# Mutational Analysis of a Designed Minibinder against eL18

The target is the large ribosomal subunit protein eL18 from the TACK group of archaea, possibly a single domain of it.

Target sequence: MPRKKITKTNPLLIEIAEKLSGRRKAGLWRKVRERILKPRRKRAEVNLWKLNKLTQPKETVVVPGVVLGHGTLDHPITVAALKFTRKARDKIMKSGGEALEILELYDRNPKGSNVKIIV

Starting minibinder, 69 residues and the first baseline: HFDRLLYDIIRELFMNEFKSMMEEGYSLDDFFKEVEYHERFWRNRGKMRYVRVVRRLKREFREELPKLQ

Backbone model:
């Protein structure tokens, strides 16, 4: 049954990309900009078990895509992403961490210091 | 006044989408539906700066992209 549906790209990504653009942007934010401009099918989708595996308590990470709620997160982290599922947001907050919009993290840390990109 | 930064960003997004859609077997007409969705989105928000860039890109794509098929 041919039910191929076009998944529309969110135009608000253009505003995010515009704010992350410029000659003097830190390398982290240039990489984030590049990844969010990829087609939706090629953007990062990261579950909590992967965040748990790749992080230590109180680390800050950016996912240039969606954070999904599968798995366990057992320590506090600050995570910025384009979108969080409800389960993912709830589990992040329950672990003592934060779930941020990408531009919220950029405003706090424009140099991108001590931030990992997880894809 | 020409908005080169916004033009480059929107063009990059659309070209990435075009390439992905062609690889997945979508038609050129399907791609233009995506471009027109963006135009309506920005118009509905009163963002004429974005609308003008999308309209310009739509004209350029209508001229250029059929030649690639």

Every structure and every outcome described here is computed, with the designs judged on their modelled interfaces, and none has been measured.

## 1. Mutations I10E, E24I and F41Y

The first candidate carries I10E and E24I in helix 1 and F41Y in helix 2 of the binder. The triple variant is likely to bind the target far less avidly than the baseline, which is retained. In the baseline, I10 rests against the target's I14, F41 covers the target's P11 and L12, and E24 forms a salt bridge with the target's R41 and a backbone hydrogen bond to K4. The model finds no dependable placement for the variant, so no new contacts can be read. I10E is a plausible contributor, since it sets a charge against an isoleucine, but the three effects cannot be separated.

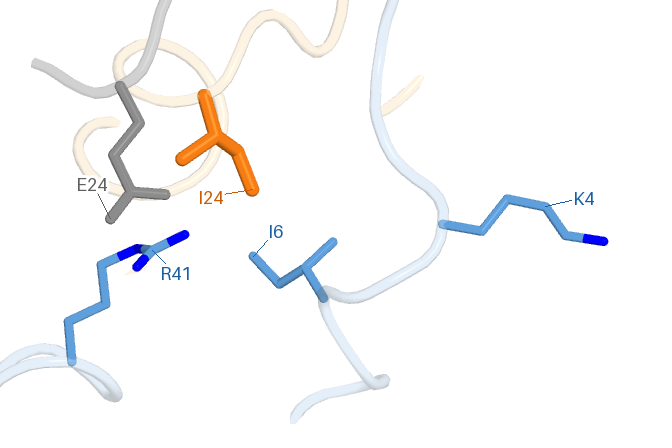
Close-up of E24I, with the old side chain in gray, the new one in orange and the target's K4, I6 and R41 in blue. Throughout, dashed lines are the polar contacts of just the one model drawn; the text follows the consensus of the predictions, so the two can differ.

## 2. Mutations L5Y, L6F and R49V

This candidate enlarges two neighbouring leucines in helix 1 and replaces an arginine in helix 3. A binder with L5Y, L6F and R49V is predicted to be a much weaker hit than the baseline, which stays in place. Before the change, L5 touches the target's S21, L6 sits only lightly near I14 and E18, and R49 forms a salt bridge with E18. The variant has no reliable modelled pose. Valine is uncharged and cannot pair with E18, which may be part of the cause; the larger side chains at positions 5 and 6 may matter too.

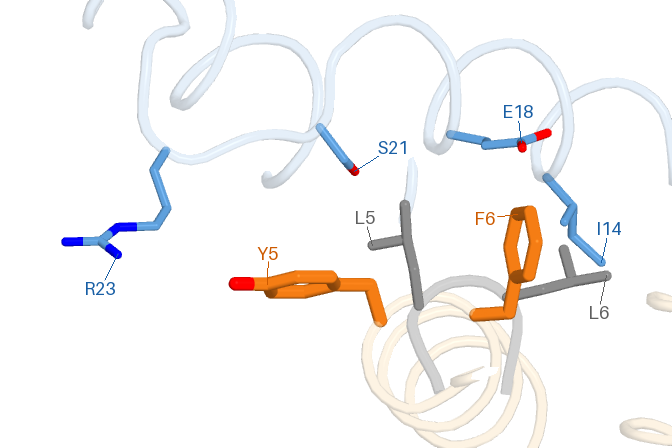
Close-up of L5Y and L6F beside the target's I14, E18, S21 and R23.

## 3. Mutations I9M and E23D

Both mutations lie in helix 1 and both are conservative: one hydrophobic residue for another, and one acid for a shorter one. Per the model, I9M with E23D probably impairs recognition of the target severely, and the baseline is unchanged. I9 normally nestles against the target's I14, A17 and E18, while E23 forms a salt bridge with K42. The variant's position on the target cannot be modelled with confidence. Since hydrophobicity and charge are both kept, the contacts offer no clear reason for so large a loss.

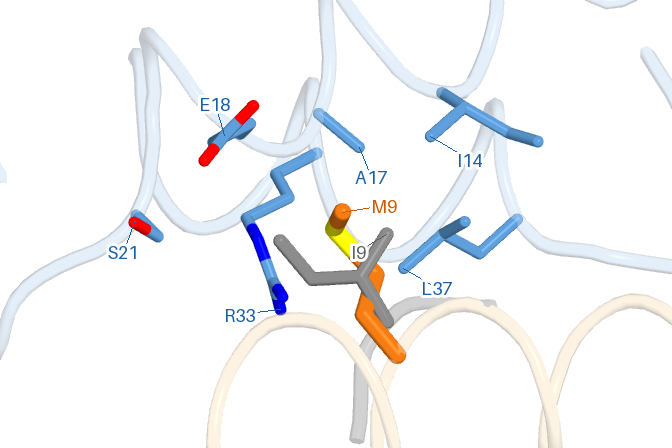
Close-up of I9M with the target's I14, A17, E18, S21, R33 and L37.

## 4. Mutations E17S, F41I and R45E

This candidate changes E17 in helix 1 and F41 and R45 in helix 2. Where E17S, F41I and R45E are made, this binder's predicted affinity slips a long way, so the baseline remains. The binder shifts on the target. E17 gives up its hydrogen bond to the target's T9, and S17 only grazes P39. F41 leaves P11 and L12, and I41 lies against K8 instead. E45 gains a salt bridge with K8, where R45 had only a slight contact with L12. Y37 and H38 also pick up contacts, but L13 loses T9, S20 loses P39 and Y26 loses its hydrogen bond to the backbone of K5. The new charge pair apparently does not repay the lost aromatic and polar contacts.

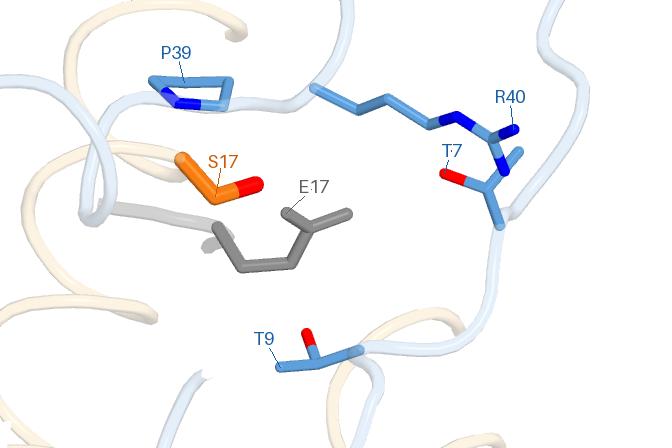
Close-up of E17S with the target's T7, T9, P39 and R40.

## 5. Mutations G25S, D30M and Y50N

The mutations fall in the loop after helix 1, in helix 2 and in helix 3. Relative to the baseline, G25S, D30M and Y50N together make the binder a poorer predicted partner for the target, and they are not carried forward. M30 still covers the target's I6, as D30 did, and G25 had only a faint contact with K4, which S25 does not hold. The clear change is at position 50. Y50 lies against I14 and E15 and hydrogen-bonds to E18, whereas N50 only brushes I14. Asparagine is smaller and has no aromatic ring, which probably explains part of the decline.

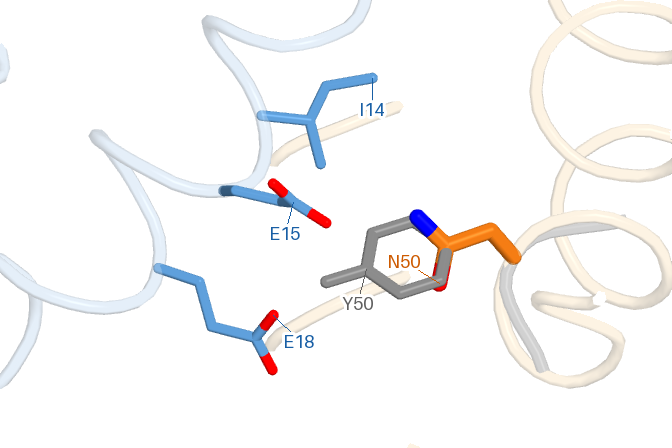
Close-up of Y50N with the target's I14, E15 and E18.

## 6. Mutations E17P, Y26I and E34Y

Here the binder changes in helix 1, in the following loop and in helix 2. The variant with E17P, Y26I and E34Y is likely to bind the target far less avidly than the baseline, which is kept. All three original side chains make hydrogen bonds: E17 to the target's T9, Y26 to the backbone of K5, and E34 to the backbone of T9. Y26 also covers K4 and I6, and E34 touches K8. No trustworthy pose emerges for the variant. Proline and isoleucine side chains cannot form hydrogen bonds, so lost polar contacts may contribute, though the share of each mutation is unknown.

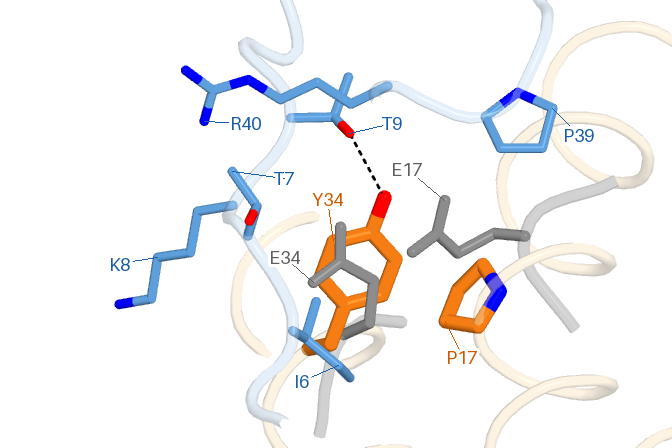
Close-up of E34Y and E17P with the target's I6, T7, K8, T9, P39 and R40.

## 7. Mutations I9V, D30E and R45P

This candidate trims I9 in helix 1 and alters D30 and R45 in helix 2. A binder with I9V, D30E and R45P is predicted to be a weaker hit than the baseline, which does not change. V9 keeps every listed contact of I9, with the target's I14, A17 and E18. E30 loses I6 and comes only loosely near R3, while P45 drops a marginal contact with L12. Elsewhere E34 gains I6 and H38 gains a hydrogen bond to T9, but L5 loses S21, E17 loses its hydrogen bond to T9 and Y26 loses K4. The decline seems to follow these scattered losses rather than any visible change at position 9.

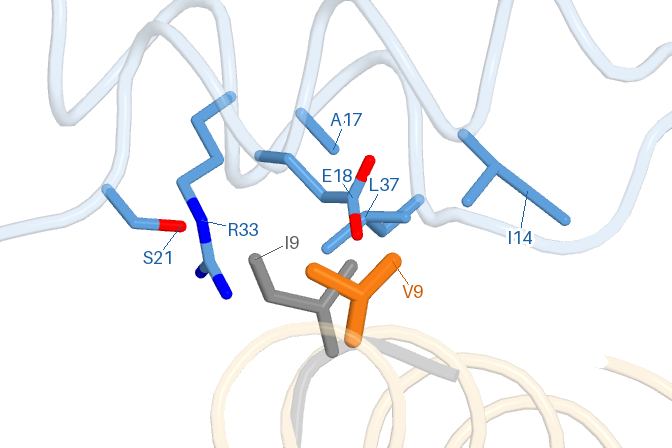
Close-up of I9V with the target's I14, A17, E18, S21, R33 and L37.

## 8. Mutations L13Y, S20D and K33R

Two mutations fall in helix 1 and the third, K33R, in helix 2. Per the model, L13Y, S20D and K33R together probably enhance recognition of the target, and all three are carried into a new baseline. L13 lies against the target's T9, I14 and L37; Y13 stays on I14 and L37, reaches the target's own L13 and hydrogen-bonds to T9. D20 keeps the contact that S20 had with P39 and adds a salt bridge with R41. Position 33 has no steady contact before or after. Nearby, E17 exchanges its T9 hydrogen bond for one to the backbone of R40 and a salt bridge with R43. A likely reason is that the new side chains add polar and charged contacts while keeping the old nonpolar ones.

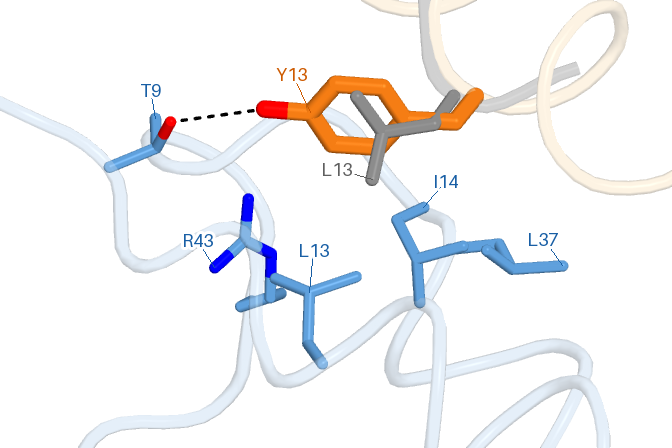
Close-up of L13Y with the target's T9, L13, I14, L37 and R43.

## 9. Mutations E12Y and E24I

Both mutations replace glutamates in helix 1. Where E12Y and E24I are made, this binder's predicted affinity climbs, and the pair joins the baseline. E12 forms a salt bridge with the target's R33. Y12 gives that up, lying instead against the target's E34 and L37 and hydrogen-bonding to E34. I24 still touches R41 but loses the salt bridge that E24 made there; the neighbouring E23 now forms one with R41. This may be why losing the charge at position 24 is tolerated. E24I also appears in the first candidate, which fares far worse, so its effect may depend on its companions.

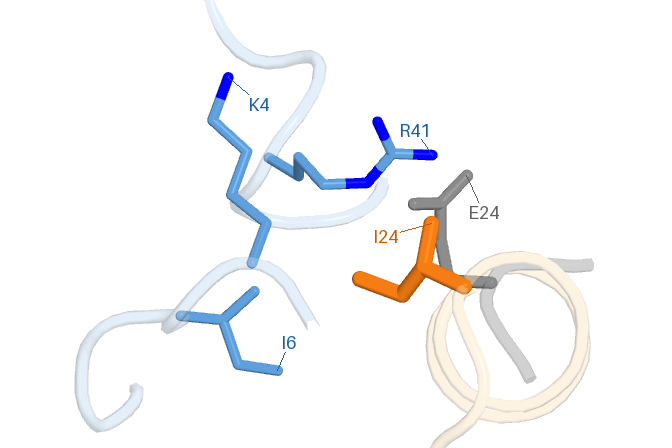
Close-up of E24I, here made alongside E12Y, with the target's K4, I6 and R41.

## 10. Mutations R11Y, E17H and D30E

This candidate changes R11 and E17 in helix 1 and D30 in helix 2. Relative to the baseline, R11Y, E17H and D30E make the binder a poorer predicted partner for the target, and none is kept. Position 11 has no steady contact either way, and E30 preserves D30's salt bridge with the target's R3. E17 lies on P39, hydrogen-bonds to the backbone of R40 and forms salt bridges with R40 and R43; H17 keeps only P39 and adds T9. Y12 also loses its hydrogen bond to the target's E34, I24 loses R41 and Y26 loses I6. The missing acid at position 17, facing two arginines, is a reasonable but unproven explanation.

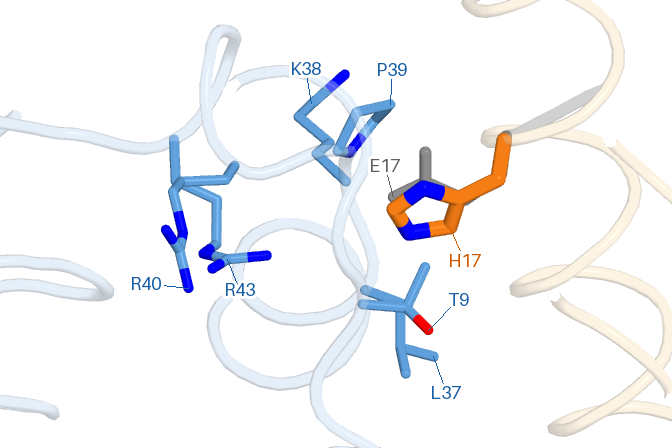
Close-up of E17H, here made alongside R11Y and D30E, with the target's T9, L37, K38, P39, R40 and R43.

## 11. Mutations L6A, N16M and M21L

All three mutations are in helix 1. The variant with L6A, N16M and M21L is likely to bind the target about as well as the baseline, and the baseline is not replaced. A6 retains a slight contact with the target's E18. M16 stays on P39 but loses the hydrogen bond that N16 makes to the backbone of L37. L21 has a looser hold on I6 than M21 and grazes R40. Y12 loses its hydrogen bond to the target's E34, while L5 and Y50 both gain contact with E18. The small gains and losses may simply offset one another.

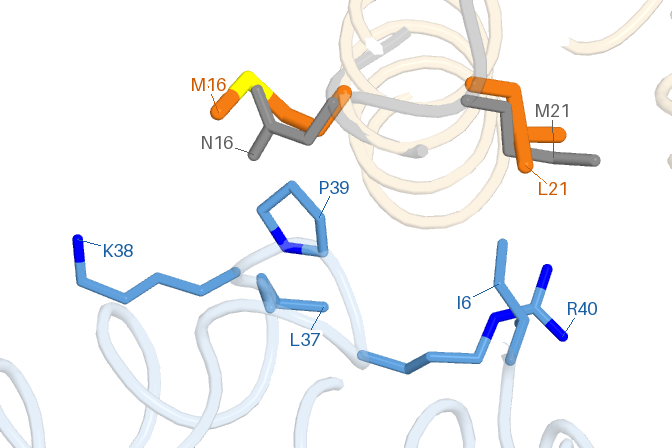
Close-up of N16M and M21L with the target's I6, L37, K38, P39 and R40.

## 12. Mutations Y26F and Y37F

This candidate removes one hydroxyl from the loop after helix 1 and another from helix 2. A binder with Y26F and Y37F is predicted to be a much weaker hit than the baseline, which is kept. Y26 covers the target's R3 and I6 and hydrogen-bonds to the backbone of K4 and I6; Y37 lies against K8 and P11. In the variant, F26 sits on V66, L68, K83 and T85, a different part of the target, and F37 meets L12 and E101. D20 and E23 both lose R41. Phenylalanine cannot replace the hydrogen bonds of Y26, which may help to explain why the original site is abandoned.

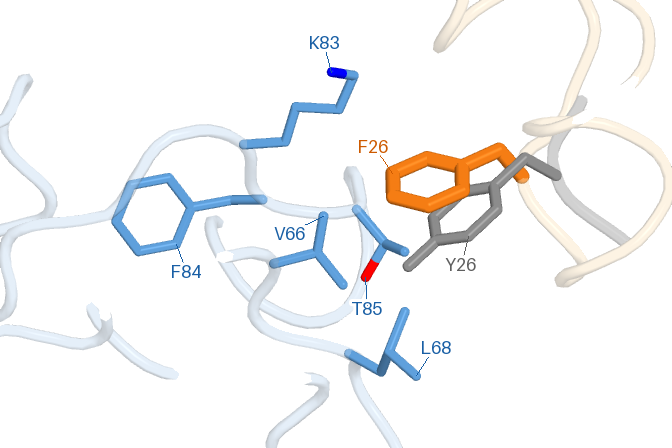
Close-up of Y26F, with the old binder laid onto the new pose, beside the target's V66, L68, K83, F84 and T85.

## 13. Mutations E17H, E34L and E63K

Three glutamates change, one in each helix. Per the model, E17H, E34L and E63K together probably enhance recognition of the target, and they are carried into the baseline. H17 keeps P39 but loses E17's polar and charged contacts with R40 and R43. L34 exchanges a salt bridge with the target's R40 for contact with T9, and position 63 touches nothing steadily before or after. Y12 loses its hydrogen bond to the target's E34, Y13 loses the target's L13 and N16 loses its hydrogen bond to the backbone of L37. The listed contacts become fewer, so they do not explain the gain. E17H also occurs in the weaker candidate with R11Y and D30E, so it cannot be called helpful by itself.

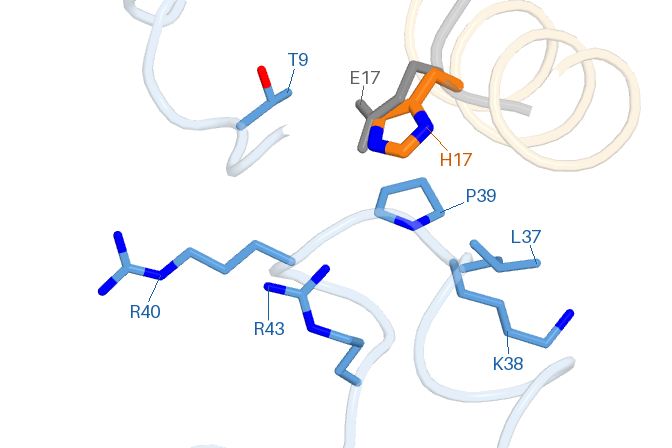
Close-up of E17H, here made alongside E34L and E63K, with the target's T9, L37, K38, P39, R40 and R43.

## 14. Mutations I9F and F41L

One mutation adds an aromatic ring in helix 1 and the other removes one in helix 2. Where I9F and F41L are made, this binder's predicted affinity slips sharply, and the baseline stands. I9 lies against the target's A17, E18 and L37, and F41 against P11 and L12. The model does not settle on a pose for the variant. Phenylalanine is bulkier than isoleucine and may not fit at position 9, while leucine lacks the ring of F41; either could contribute.

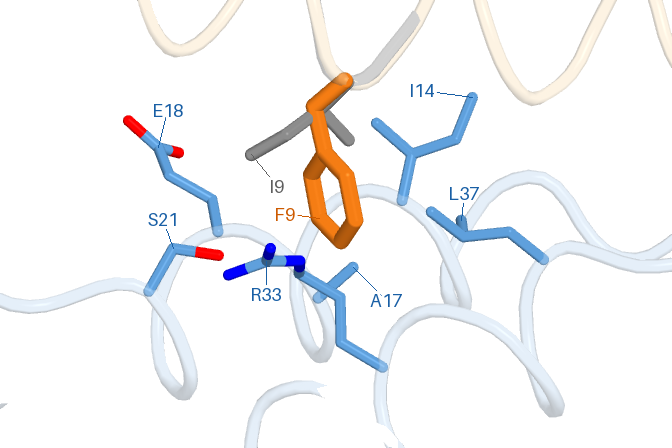
Close-up of I9F, with the variant laid onto the earlier design's pose, beside the target's I14, A17, E18, S21, R33 and L37.

## 15. Mutations L6N and Y26H

L6 is in helix 1 and Y26 in the loop that follows. Relative to the baseline, L6N and Y26H make the binder a far poorer predicted partner for the target, and neither is kept. L6 rests on the target's E18, but N6 is only loosely near I14 and E18. Y26 covers R3 and I6, whereas H26 moves to K4. N16 regains its hydrogen bond to the backbone of L37 and W42 gains E15, yet Y12 loses the target's E34 and Y50 loses I14. Both new side chains are more polar, which probably suits the contact with I6 less well.

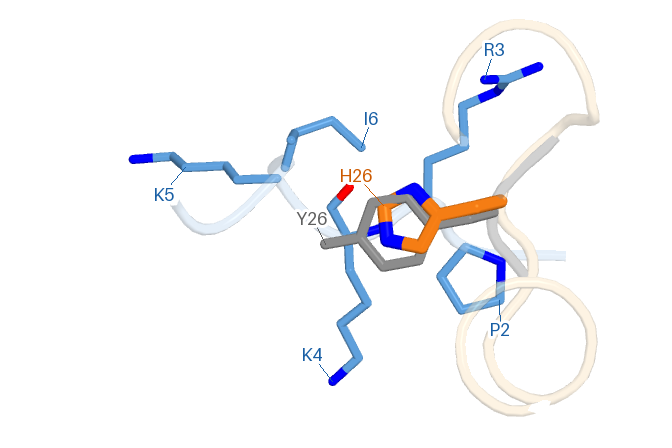
Close-up of Y26H with the target's P2, R3, K4, K5 and I6.

## 16. Mutations I10Y, R33D and H38I

This candidate alters I10 in helix 1 and R33 and H38 in helix 2. The variant with I10Y, R33D and H38I is likely to bind the target far less avidly than the baseline, which remains. Y10 still touches the target's I14. R33 sits near the like-charged R3, and D33 removes that repulsion without forming a steady contact. H38 lies against P11, while I38 only skims T9 and P11. Elsewhere K47 loses its salt bridge with E15 and Y50 loses I14. These losses may outweigh the relief of like charge at position 33.

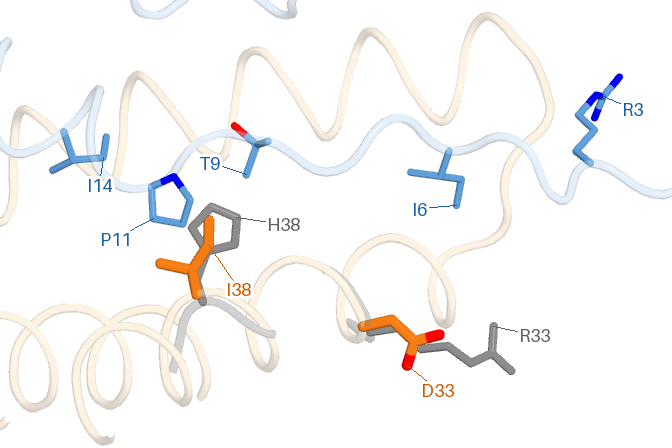
Close-up of H38I and R33D with the target's R3, I6, T9, P11 and I14.

## 17. Mutations Y37L, F41L and R49Q

Two aromatic residues of helix 2 become leucine, and an arginine of helix 3 becomes glutamine. A binder with Y37L, F41L and R49Q is predicted to be a much weaker hit than the baseline, which is retained. Y37 lies against the target's P11, F41 against P11 and L12, and R49 forms a salt bridge with E18. No dependable pose is found for the variant. The mutations remove two rings and a positive charge, a plausible combined cause that cannot be divided among them.

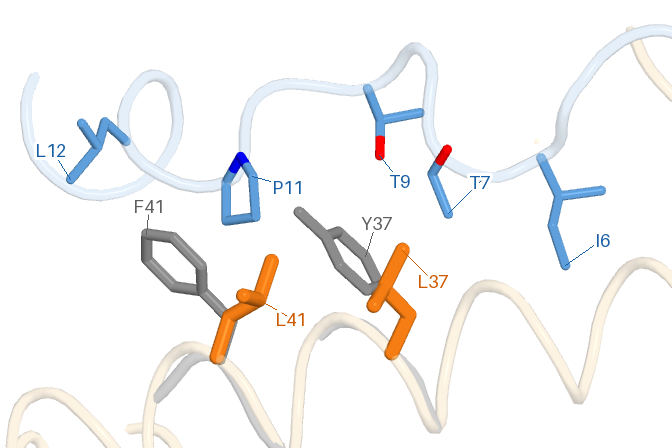
Close-up of F41L and Y37L, with the variant laid onto the earlier design's pose, beside the target's I6, T7, T9, P11 and L12.

## The final design

The overall best is the baseline completed by E17H, E34L and E63K, which also carries L13Y, S20D, K33R, E12Y and E24I. It is predicted to bind far better than the starting design.

Final design: HFDRLLYDIIRYYFMNHFKDMMEIGYSLDDFFRLVEYHERFWRNRGKMRYVRVVRRLKREFRKELPKLQ

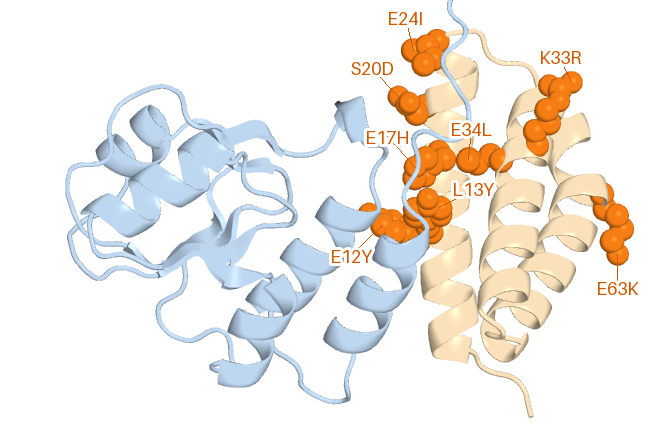
The whole final complex, with the target in pale blue, the binder in pale orange and the side chains that differ from the start as orange spheres.

## What this target wants from a binder

The predictions favor an aromatic patch on helix 2 facing the target's P11 and L12. Y37, F41 and W42 supply it, with H38 beside them. Every candidate that changes F41, whether to tyrosine, isoleucine or leucine, fares far worse, though always with other mutations present. W42 is never varied.

Y26 appears to need both its ring and its hydroxyl near R3 and I6, since the candidates with isoleucine, phenylalanine or histidine there all fall far behind. On helix 1, isoleucine is favored at positions 9 and 10, against I14, A17, E18 and L37. Tyrosines at 12 and 13 accompany gains and extend this surface over L37.

Charge should complement the target: acids at 20 and 23 toward R41 and K42, D30 toward R3, and bases at 47 and 49 toward E15 and E18. Y50 adds a ring beside I14 and E15 and a hydrogen bond to E18.

Some positions look more permissive. L6A comes in a candidate that holds level, but L6F and L6N come in far weaker ones. At position 34 leucine accompanies a gain and tyrosine a large loss, and histidine at 17 appears on both sides.

What the predictions advise against is a charge facing I14, the loss of rings near P11, and the loss of the basic residue opposite E18. Because the mutations are always made in groups, these remain tendencies rather than isolated effects.